The target is the PapB/FocB family fimbrial expression transcriptional regulator of Escherichia coli.

Target sequence: MDIQNRNKTYLNLLTSKHSMIYLSRGGVGHDHFWLLTELTSIRSEKMIRALYDYFVSGYLRSEICDMHGVSQSNLSLSIKKIQHTYKIVKALEHLN

Starting nanobody, numbered sequentially along the chain: EVQLVESGGGLVQAGGSLRLSCVASGIDISNHGLAWYRQPPGNERDWVATIYKDRASYADSVKGRFTVSRDNAKNTLYLQMNSLEPEDTATYYCWDYRAEIWGQGTLVTVSS

Predicted structure:
Amino acid sequence: MDIQNRNKTYLNLLTSKHSMIYLSRGGVGHDHFWLLTELTSIRSEKMIRALYDYFVSGYLRSEICDMHGVSQSNLSLSIKKIQHTYKIVKALEHLN
Amino acid sequence: EVQLVESGGGLVQAGGSLRLSCVASGIDISNHGLAWYRQPPGNERDWVATIYKDRASYADSVKGRFTVSRDNAKNTLYLQMNSLEPEDTATYYCWDYRAEIWGQGTLVTVSS
């Protein structure tokens, strides 16, 4: 009945086929990071700087929390948003 | 008053070297994350390098050519730039993540 709940379930099934696909800490290029961030709803400049240091610069989460003054829970949630977006992009690539 | 002041910019031929300094006053930067950014003419500021404690990271375009370091006794951040290319031409800024402040910038021009 609920189309949005069906869509979430379908997306979870699609992304589970690509569960081994993920972005390595420090393994993301500058332009790649910015494109992924644009696809998310993340707009806090402070959080975007923190995520850049995780994905591009390669700092550990604990270092980023100390350096940027962000909470570990908010950082971990935002990392997951970027990883999920990447998995969707890879799933779409396979359908094209 | 808290300030970051960059210096050491100038005109240099391709293949040359420069060392930039960023002196902090009004704040102790010893335990802060610090970064260098650069703004090429007509473009936005781009990340160059970050130092946190004694660990450094670099943009791909400068790896192997640039070295970030600091001297906590002098409250100063450095950027050693070697094998400079015309694409390195920019105004270079230092940034303090904890204090959330920029310096005024120092211009680096690399001629061929």
């Amino acid at each position: 009945m609920d189309i949005q709940n069906r869509n979430k379930t379908y997306l979870n099934l699609l992304t589970s086929k690509h569960s081994m696909i993920y972005l390595s800490r420090g393994g993301v290029g500058h332009d790649h990071f910015w494109l992924l961030t644009e696809l998310t709803s993340i707009r806090s400049e402070k959080m975007i700087r923190a995520l850049y240091d995780y994905f591009v610069s390669g700092y550990l989460r604990s270092e980023i929390c100390d350096m940027h003054g962000v909470s570990q829970s908010n950082l971990s949630l935002s990392i997951k948003k970027i990883q999920h977006t990447y998995k969707i992009v890879k799933a779409l690539e396979h359908l094209n | 008053e808290v300030q970051l002041v960059e210096s050491g910019g100038g005109l240099v031929q391709a293949g040359g070297s420069l060392r930039l300094s960023c002196v902090a006053s009004g704040i102790d930067i010893s335990n802060h994350g610090l970064a260098w950014y650069r703004q090429p003419p007509g473009n936005e500021r781009d990340w160059v390098a970050t130092i946190y404690k004694d660990r450094a990271s670099y943009a791909d375009s400068v790896k192997g050519r640039f070295t970030v370091s600091r001297d906590n006794a002098k409250n100063t951040l450095y950027l050693q730039m070697n094998s400079l290319e015309p694409e390195d031409t920019a105004t270079y800024y230092c940034w303090d993540y904890r204090a959330e402040i920029w310096g005024q910038g120092t211009l680096v021009t690399v001629s061929s």

All structures and binding outcomes here are computed predictions, and none has been tested by experiment.

## Mutant 1: T50W

With T50W, the binder is predicted to bind less avidly than the starting design, the first baseline. Thr50, in CDR2, only grazes the target's Tyr59 and Met67, and the mutant has no reliable modelled pose. A bulky indole probably does not fit the space available.

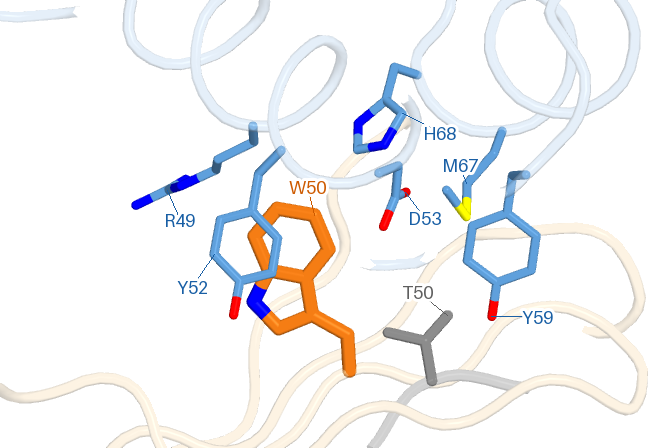
T50W near target Asp53, Tyr59 and Met67, with the old side chain gray, the new one orange and target residues blue. Only one of the repeated predictions is pictured each time, with dashes for its possible hydrogen bonds; some don't hold up in repeat predictions, and the text doesn't count them.

## Mutant 2: R98K/E100K

For R98K/E100K, the predicted result is a loss of binding relative to the baseline. These CDR3 residues form salt bridges, Arg98 with the target's Asp66 and Glu100 with its Lys46. The mutant cannot be placed with confidence. Lys98 retains a positive charge, whereas Lys100 would face a like charge, making it the more plausible cause.

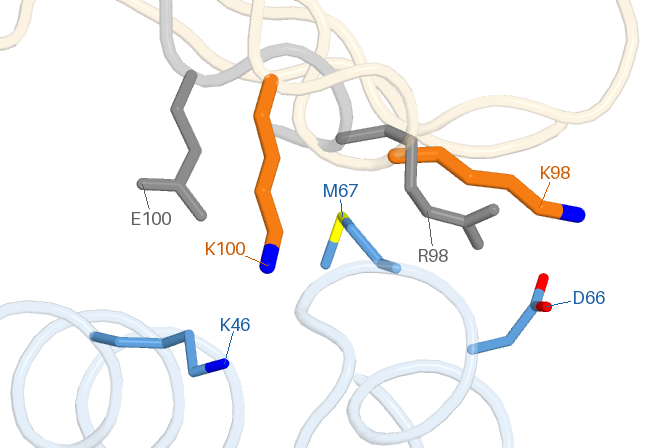
R98K/E100K with target Lys46, Asp66 and Met67.

## Mutant 3: R55K/E100K

Against the baseline, R55K/E100K likely loses on predicted binding. Arg55, in CDR2, makes a backbone hydrogen bond to the target's Tyr59 and a salt bridge with Glu63. Lysine could in principle preserve both, yet no dependable pose emerges. Suspicion falls again on the charge reversal at position 100.

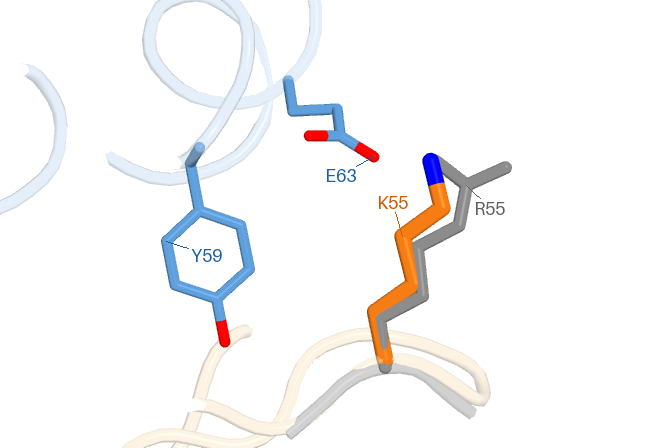
R55K laid onto the baseline pose, with target Tyr59 and Glu63.

## Mutant 4: I51V/E100Q

The I51V/E100Q mutant is expected to bind less avidly than the baseline. Ile51, in CDR2, has no consistent target contact, while glutamine at position 100 removes the charge that pairs with the target's Lys46. The pose is uncertain. Even neutralizing Glu100 may therefore be costly, although Val51 could also disturb the binder's own packing.

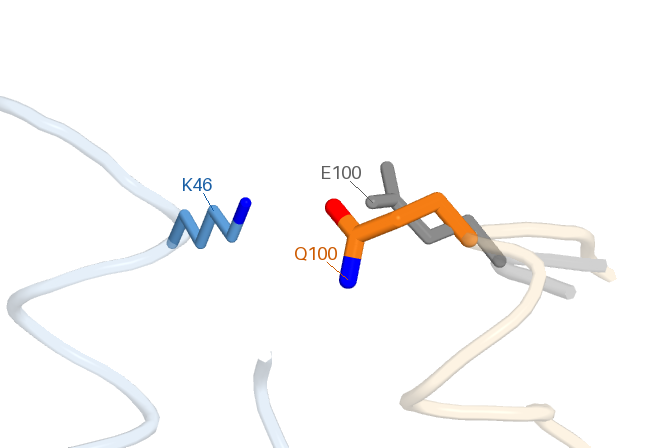
E100Q beside target Lys46.

## Mutant 5: Y97D/R98D

Predicted binding for Y97D/R98D falls below the baseline. In CDR3, Tyr97 rests against the target's Met67 and His68, and Arg98 pairs with Asp66. No credible complex is obtained. Two aspartates would remove the aromatic packing and bring negative charge toward an acidic residue, and either effect could matter.

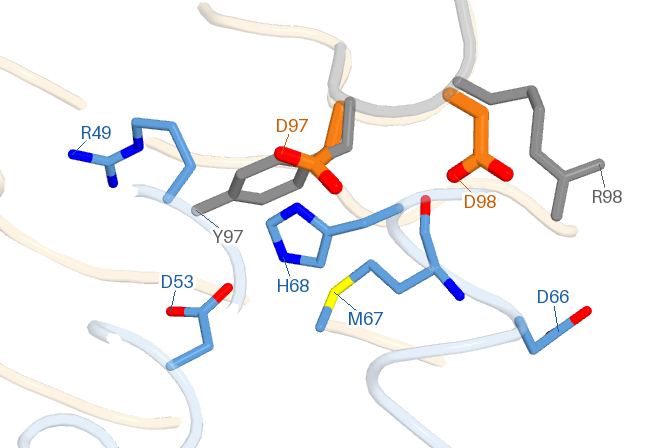
Y97D/R98D laid onto the baseline pose, with target Asp66, Met67 and His68.

## Mutant 6: R55K/Y97L

Against the baseline, R55K/Y97L likely wins on predicted binding. Lys55 keeps the backbone hydrogen bond to the target's Tyr59 and the salt bridge with Glu63, and now packs against both. Leu97 preserves the contacts with Met67 and His68 and adds a backbone hydrogen bond to Lys46.

Elsewhere, the binder's Gly33 and Arg98 each gain a backbone-to-backbone hydrogen bond with the target's Met67, and its Trp95 meets Arg49. This suggests that the loops sit closer to the target, though neither mutation can be credited alone. Both are carried into the new baseline.

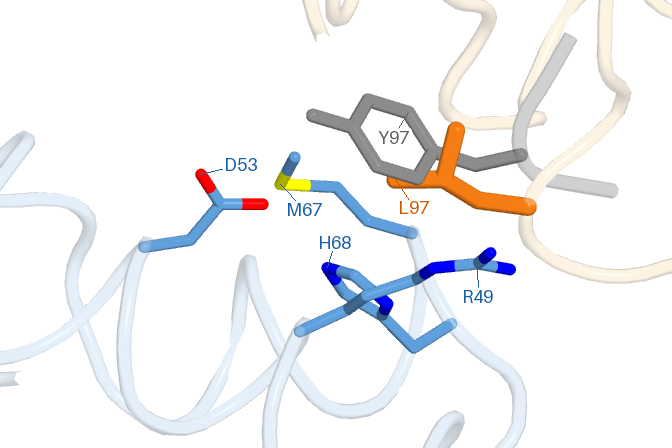
Y97L with target Arg49, Asp53, Met67 and His68.

## Mutant 7: T50S/Y52K

With T50S/Y52K, the binder is predicted to bind far less avidly. The binder's Tyr52, in CDR2, lies against the target's Tyr59, Glu63, Asp66 and Met67 and hydrogen-bonds to Asp66, whereas Thr50 makes only glancing contact. The mutant has no trustworthy pose. Despite the nearby acids, a flexible lysine is probably a poor substitute for the ring's flat surface.

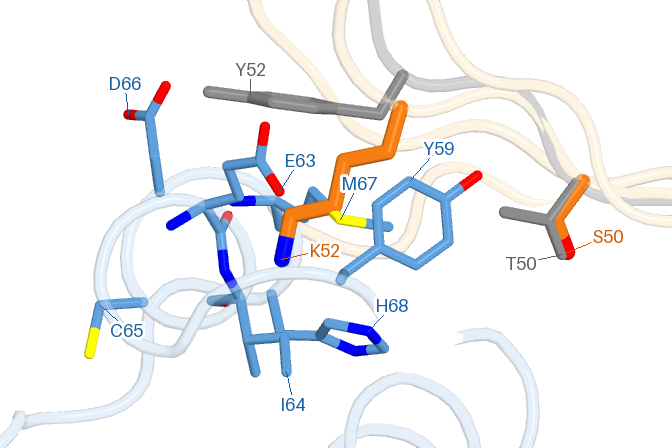
T50S/Y52K laid onto the baseline pose, with target Tyr59, Glu63, Asp66 and Met67.

## Mutant 8: Y52W

For Y52W, the computed result is a loss of binding relative to the baseline. Tryptophan keeps this binder position aromatic, but the complex is no longer confidently modelled. The larger ring may fit poorly against the target's Glu63, Asp66 and Met67, so aromatic character alone appears insufficient.

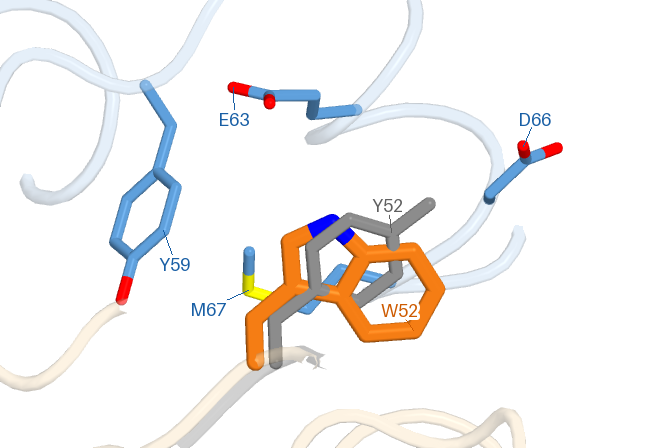
Y52W with target Tyr59, Glu63, Asp66 and Met67.

## Mutant 9: T50V/Y52W

Against the baseline, T50V/Y52W likely loses heavily on modelled binding. Again there is no reliable pose, and the drop exceeds that of Y52W alone. Valine resembles threonine in shape but lacks its hydroxyl, so the added cost may come from placing a nonpolar group near the target's Asp53.

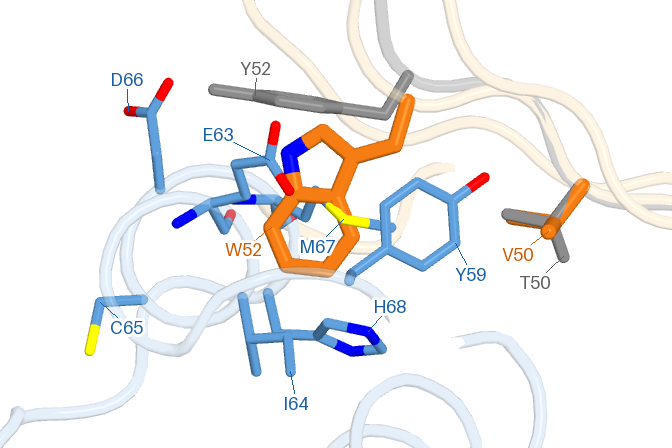
T50V/Y52W laid onto the baseline pose, with target Tyr59, Glu63, Asp66 and Met67.

## Mutant 10: Y52E/K55F

The Y52E/K55F mutant is expected to bind far less avidly than the baseline. It replaces the binder's Tyr52 ring with a carboxylate beside the target's Glu63 and Asp66, and removes the Lys55 charge that pairs with Glu63. No convincing pose is found, consistent with CDR2 becoming too negative for this acidic surface.

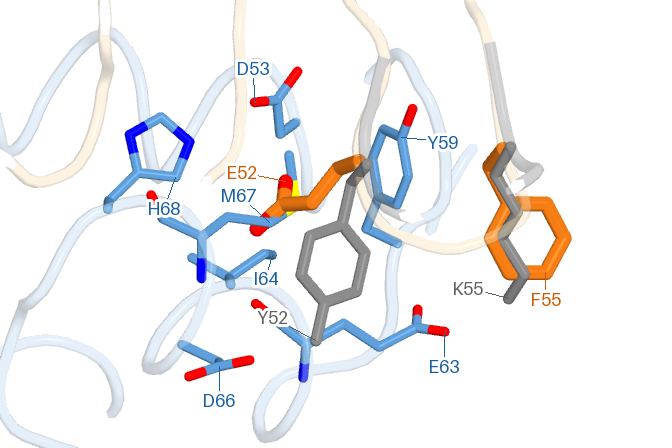
Y52E/K55F laid onto the baseline pose, with target Tyr59, Glu63, Asp66 and Met67.

## Mutant 11: W95L

For W95L, the predicted result is a large gain in binding over the baseline. Like the tryptophan it replaces in CDR3, Leu95 packs against the target's Arg49. The binder's Glu100 switches its salt bridge from Lys46 to Arg49, while Leu97 loses contact with Met67. The smaller side chain may give Arg49 room to reach Glu100, although these contacts do not fully explain the size of the gain. W95L joins the baseline.

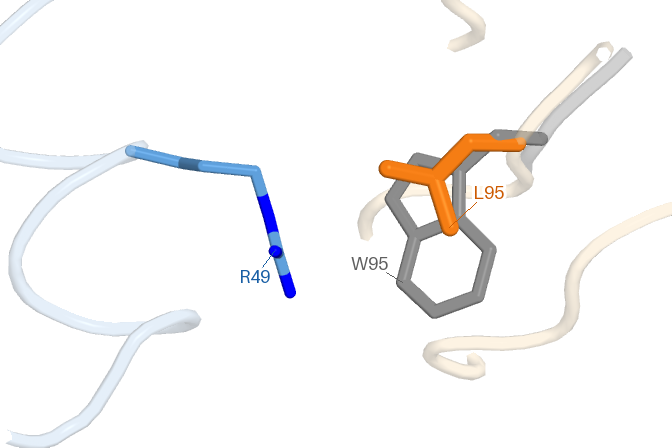
W95L beside target Arg49.

## Mutant 12: Y52F/A56G

Against the baseline, Y52F/A56G likely wins on computed binding. Phe52 gives up the hydrogen bond to the target's Asp66 but still covers Glu63, Asp66 and Met67, suggesting that the ring matters more than the hydroxyl. Gly56, also in CDR2, only brushes the target's Tyr59, as alanine did.

The binder's Ser57 now packs against Tyr59, and Glu100 regains its salt bridge with Lys46, while Arg98 loses its own with Asp66. Glycine may let the loop relax toward Tyr59, but its contribution cannot be separated from that of Phe52. Both mutations are carried forward.

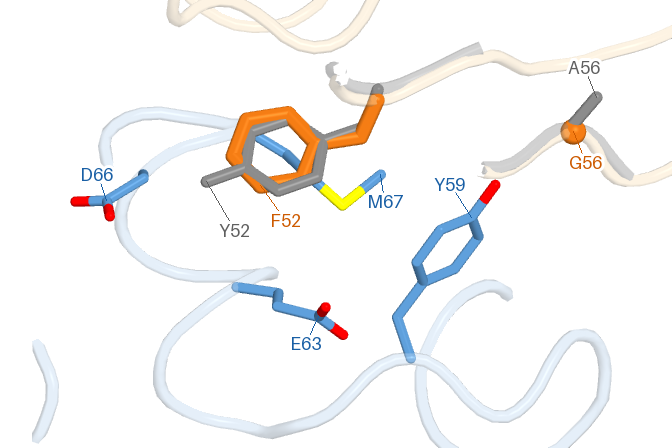
Y52F/A56G with target Tyr59, Glu63, Asp66 and Met67.

## Mutant 13: L95R/R98E

With L95R/R98E, the binder is predicted to bind far less avidly. In the baseline, Leu95 contacts the target's Arg49, while Arg98 hydrogen-bonds to Lys46 and the backbones of Asp66 and Met67, and lies against His68 and Gly69. The mutant's pose is unresolved. Arg95 would confront another arginine, and glutamate cannot donate the side-chain hydrogen bonds that Arg98 offers.

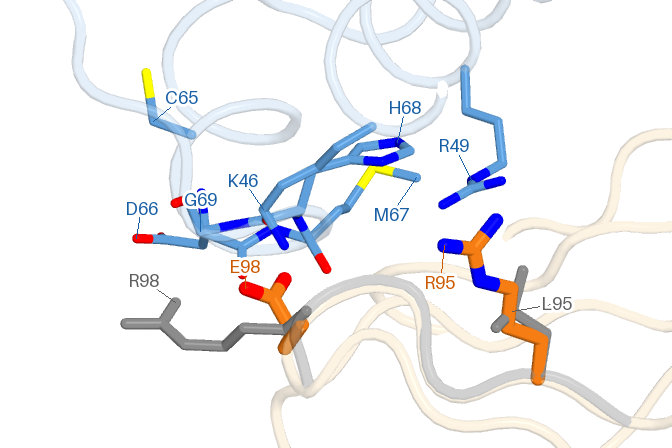
L95R/R98E laid onto the baseline pose, with target Lys46, Arg49, Asp66, Met67 and His68.

## Mutant 14: G33K/G56P

Predicted binding for G33K/G56P falls far below the baseline. Gly33, in CDR1, shares a backbone hydrogen bond with the target's Met67, and Gly56 lightly touches Tyr59. The mutant yields no dependable complex. Lysine could obstruct the close backbone approach, and proline could distort the CDR2 loop.

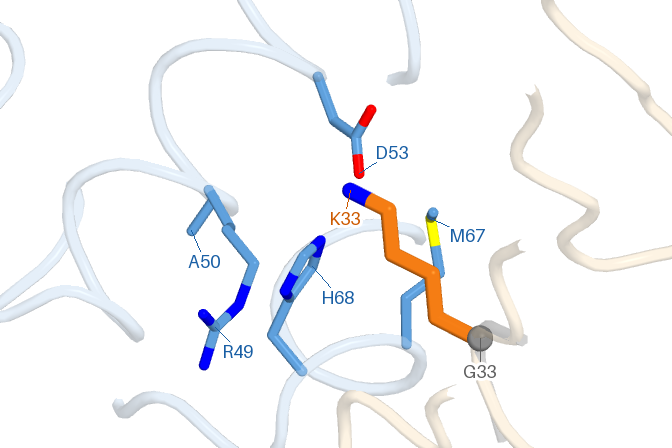
G33K laid onto the baseline pose, with target Asp53, Met67 and His68.

## Mutant 15: G33L

Against the baseline, G33L likely loses by a wide margin on predicted binding. This single mutation is enough to leave the pose uncertain. Since leucine is uncharged, the probable difficulty is bulk where the binder's backbone meets the target's Met67, an explanation that also fits Lys33.

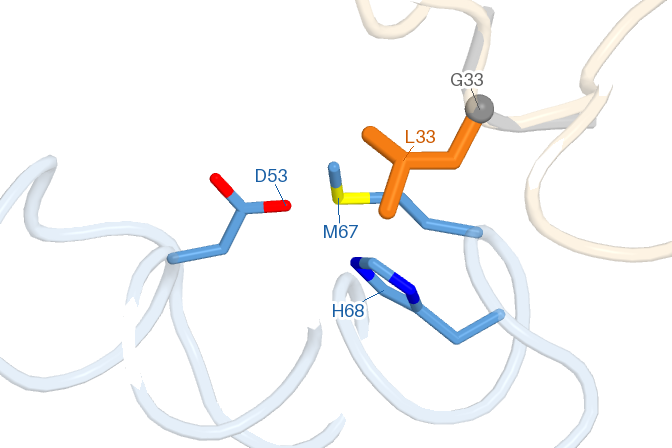
G33L laid onto the baseline pose, with target Asp53, Met67 and His68.

## Mutant 16: G56T/L97I

The G56T/L97I mutant is expected to bind far less avidly than the baseline. Thr56 still only skims the target's Tyr59. Ile97 keeps the contact with His68 and adds Met67, but lacks the backbone hydrogen bond to Lys46. The binder also loses the backbone hydrogen bonds from Gly33 to Met67 and from Lys55 to Tyr59, along with the packing of Leu95 on Arg49.

New salt bridges from the binder's Lys53 and Arg98 to the target's Asp66 do not appear to compensate. Both incoming residues branch at the beta carbon, and either might shift its loop out of position.

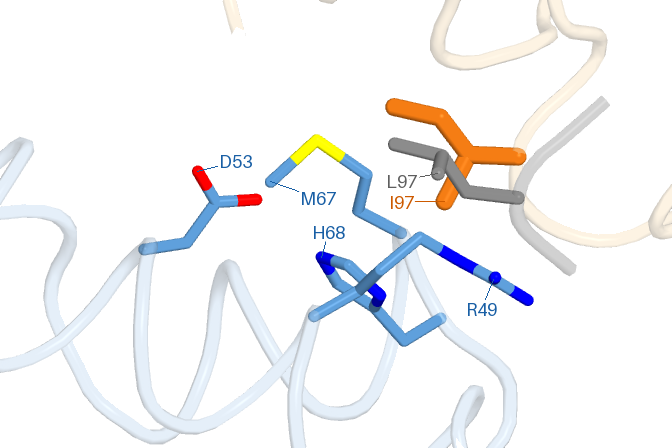
L97I with target Arg49, Asp53, Met67 and His68.

## Mutant 17: K55G

For K55G, the computed result is a large loss of binding relative to the baseline. Glycine removes the side chain that packs against the target's Tyr59 and Glu63 and forms a salt bridge with the latter. The mutant cannot be confidently positioned. The backbone hydrogen bond remains chemically possible, so the long, positive side chain seems important, though added loop flexibility may contribute.

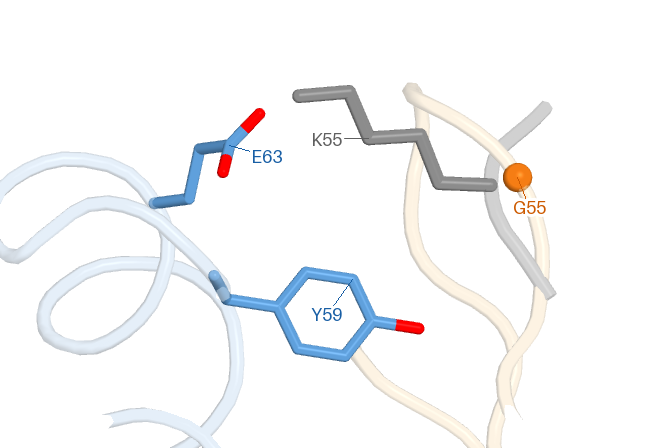
K55G laid onto the baseline pose, with target Tyr59 and Glu63.

## Mutant 18: T50N

Against the baseline, T50N likely ties on modelled binding. Thr50 makes only marginal contact with the target's Asp53, Tyr59 and Met67, whereas Asn50 hydrogen-bonds to Asp53. The bond brings no net predicted benefit, perhaps because these polar groups must shed water to form it. The baseline keeps threonine.

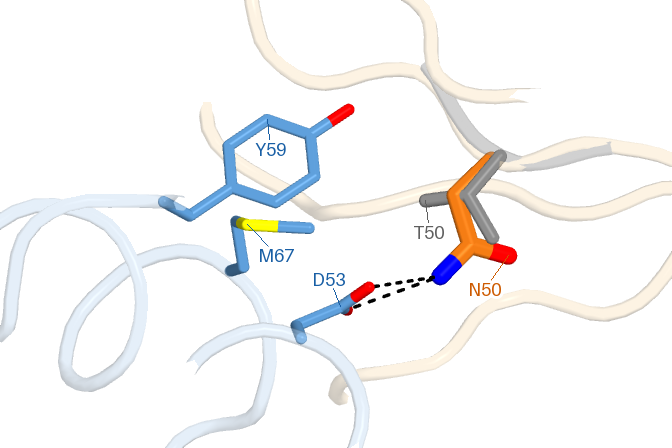
T50N with target Asp53, Tyr59 and Met67.

## Mutant 19: G33R/R98E

With G33R/R98E, the binder is predicted to bind far less avidly. Both mutations alter residues whose backbones bond to the target's Met67, and no reliable pose results. Arg33 probably crowds this contact, as leucine and lysine appear to do, while Glu98 would bring negative charge toward Asp66 and its backbone carbonyl.

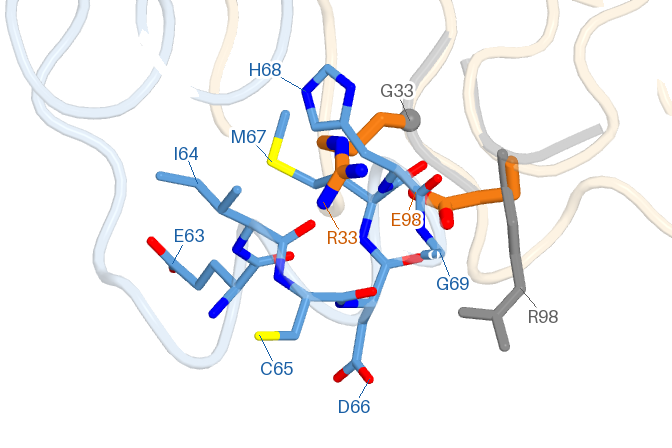
G33R/R98E laid onto the baseline pose, with target Asp66, Met67, His68 and Gly69.

## What the target favors

The best design is mutant 12, which carries Y52F/R55K/A56G/W95L/Y97L and is predicted to bind far better than the starting nanobody, with a confidently modelled interface.

Final sequence: EVQLVESGGGLVQAGGSLRLSCVASGIDISNHGLAWYRQPPGNERDWVATIFKDKGSYADSVKGRFTVSRDNAKNTLYLQMNSLEPEDTATYYCLDLRAEIWGQGTLVTVSS

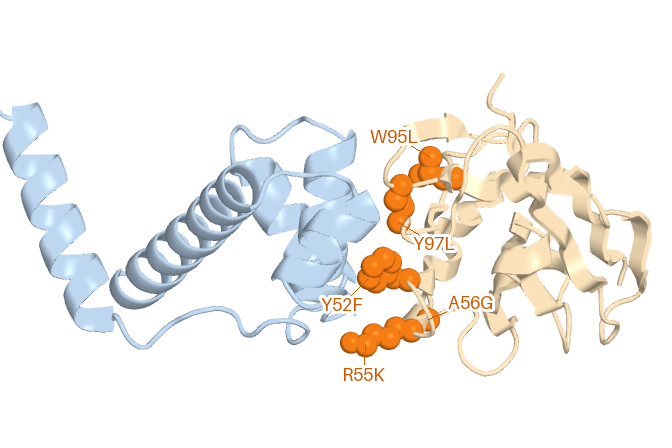
The final complex, with the target pale blue, the binder pale orange and the side chains that differ from the start as orange spheres.

The predictions favor a close backbone fit to the target's helical Met67, made by the binder's Gly33 and Arg98. Position 33 is best left as glycine, and arginine at 98 also reaches the target's Asp66, His68 and Gly69. In CDR2, they favor a six-membered aromatic ring at 52 against Glu63, Asp66 and Met67, and a long, positive side chain at 55 for Glu63 and Tyr59. Ser57 also engages Tyr59, beside a small residue at 56, while position 50 accepts threonine or asparagine.

Toward the target's basic Lys46 and Arg49, the preferred CDR3 has leucines at 95 and 97 and a glutamate at 100 that pairs with both charges. Framework Trp47 adds packing against the target's Tyr52, although it is never varied.

The predictions argue against bulk at binder position 33, tryptophan at 50, 52 or 95, and removal of the side chain at 55. On the weaker evidence of paired mutations, they also disfavor charged residues at 52, acids at 98, loss of the acid at 100, and proline or beta-branched residues at 56, or isoleucine at 97. Additional polar contacts appear to offer little in themselves, and the favored designs are those that preserve the backbone fit.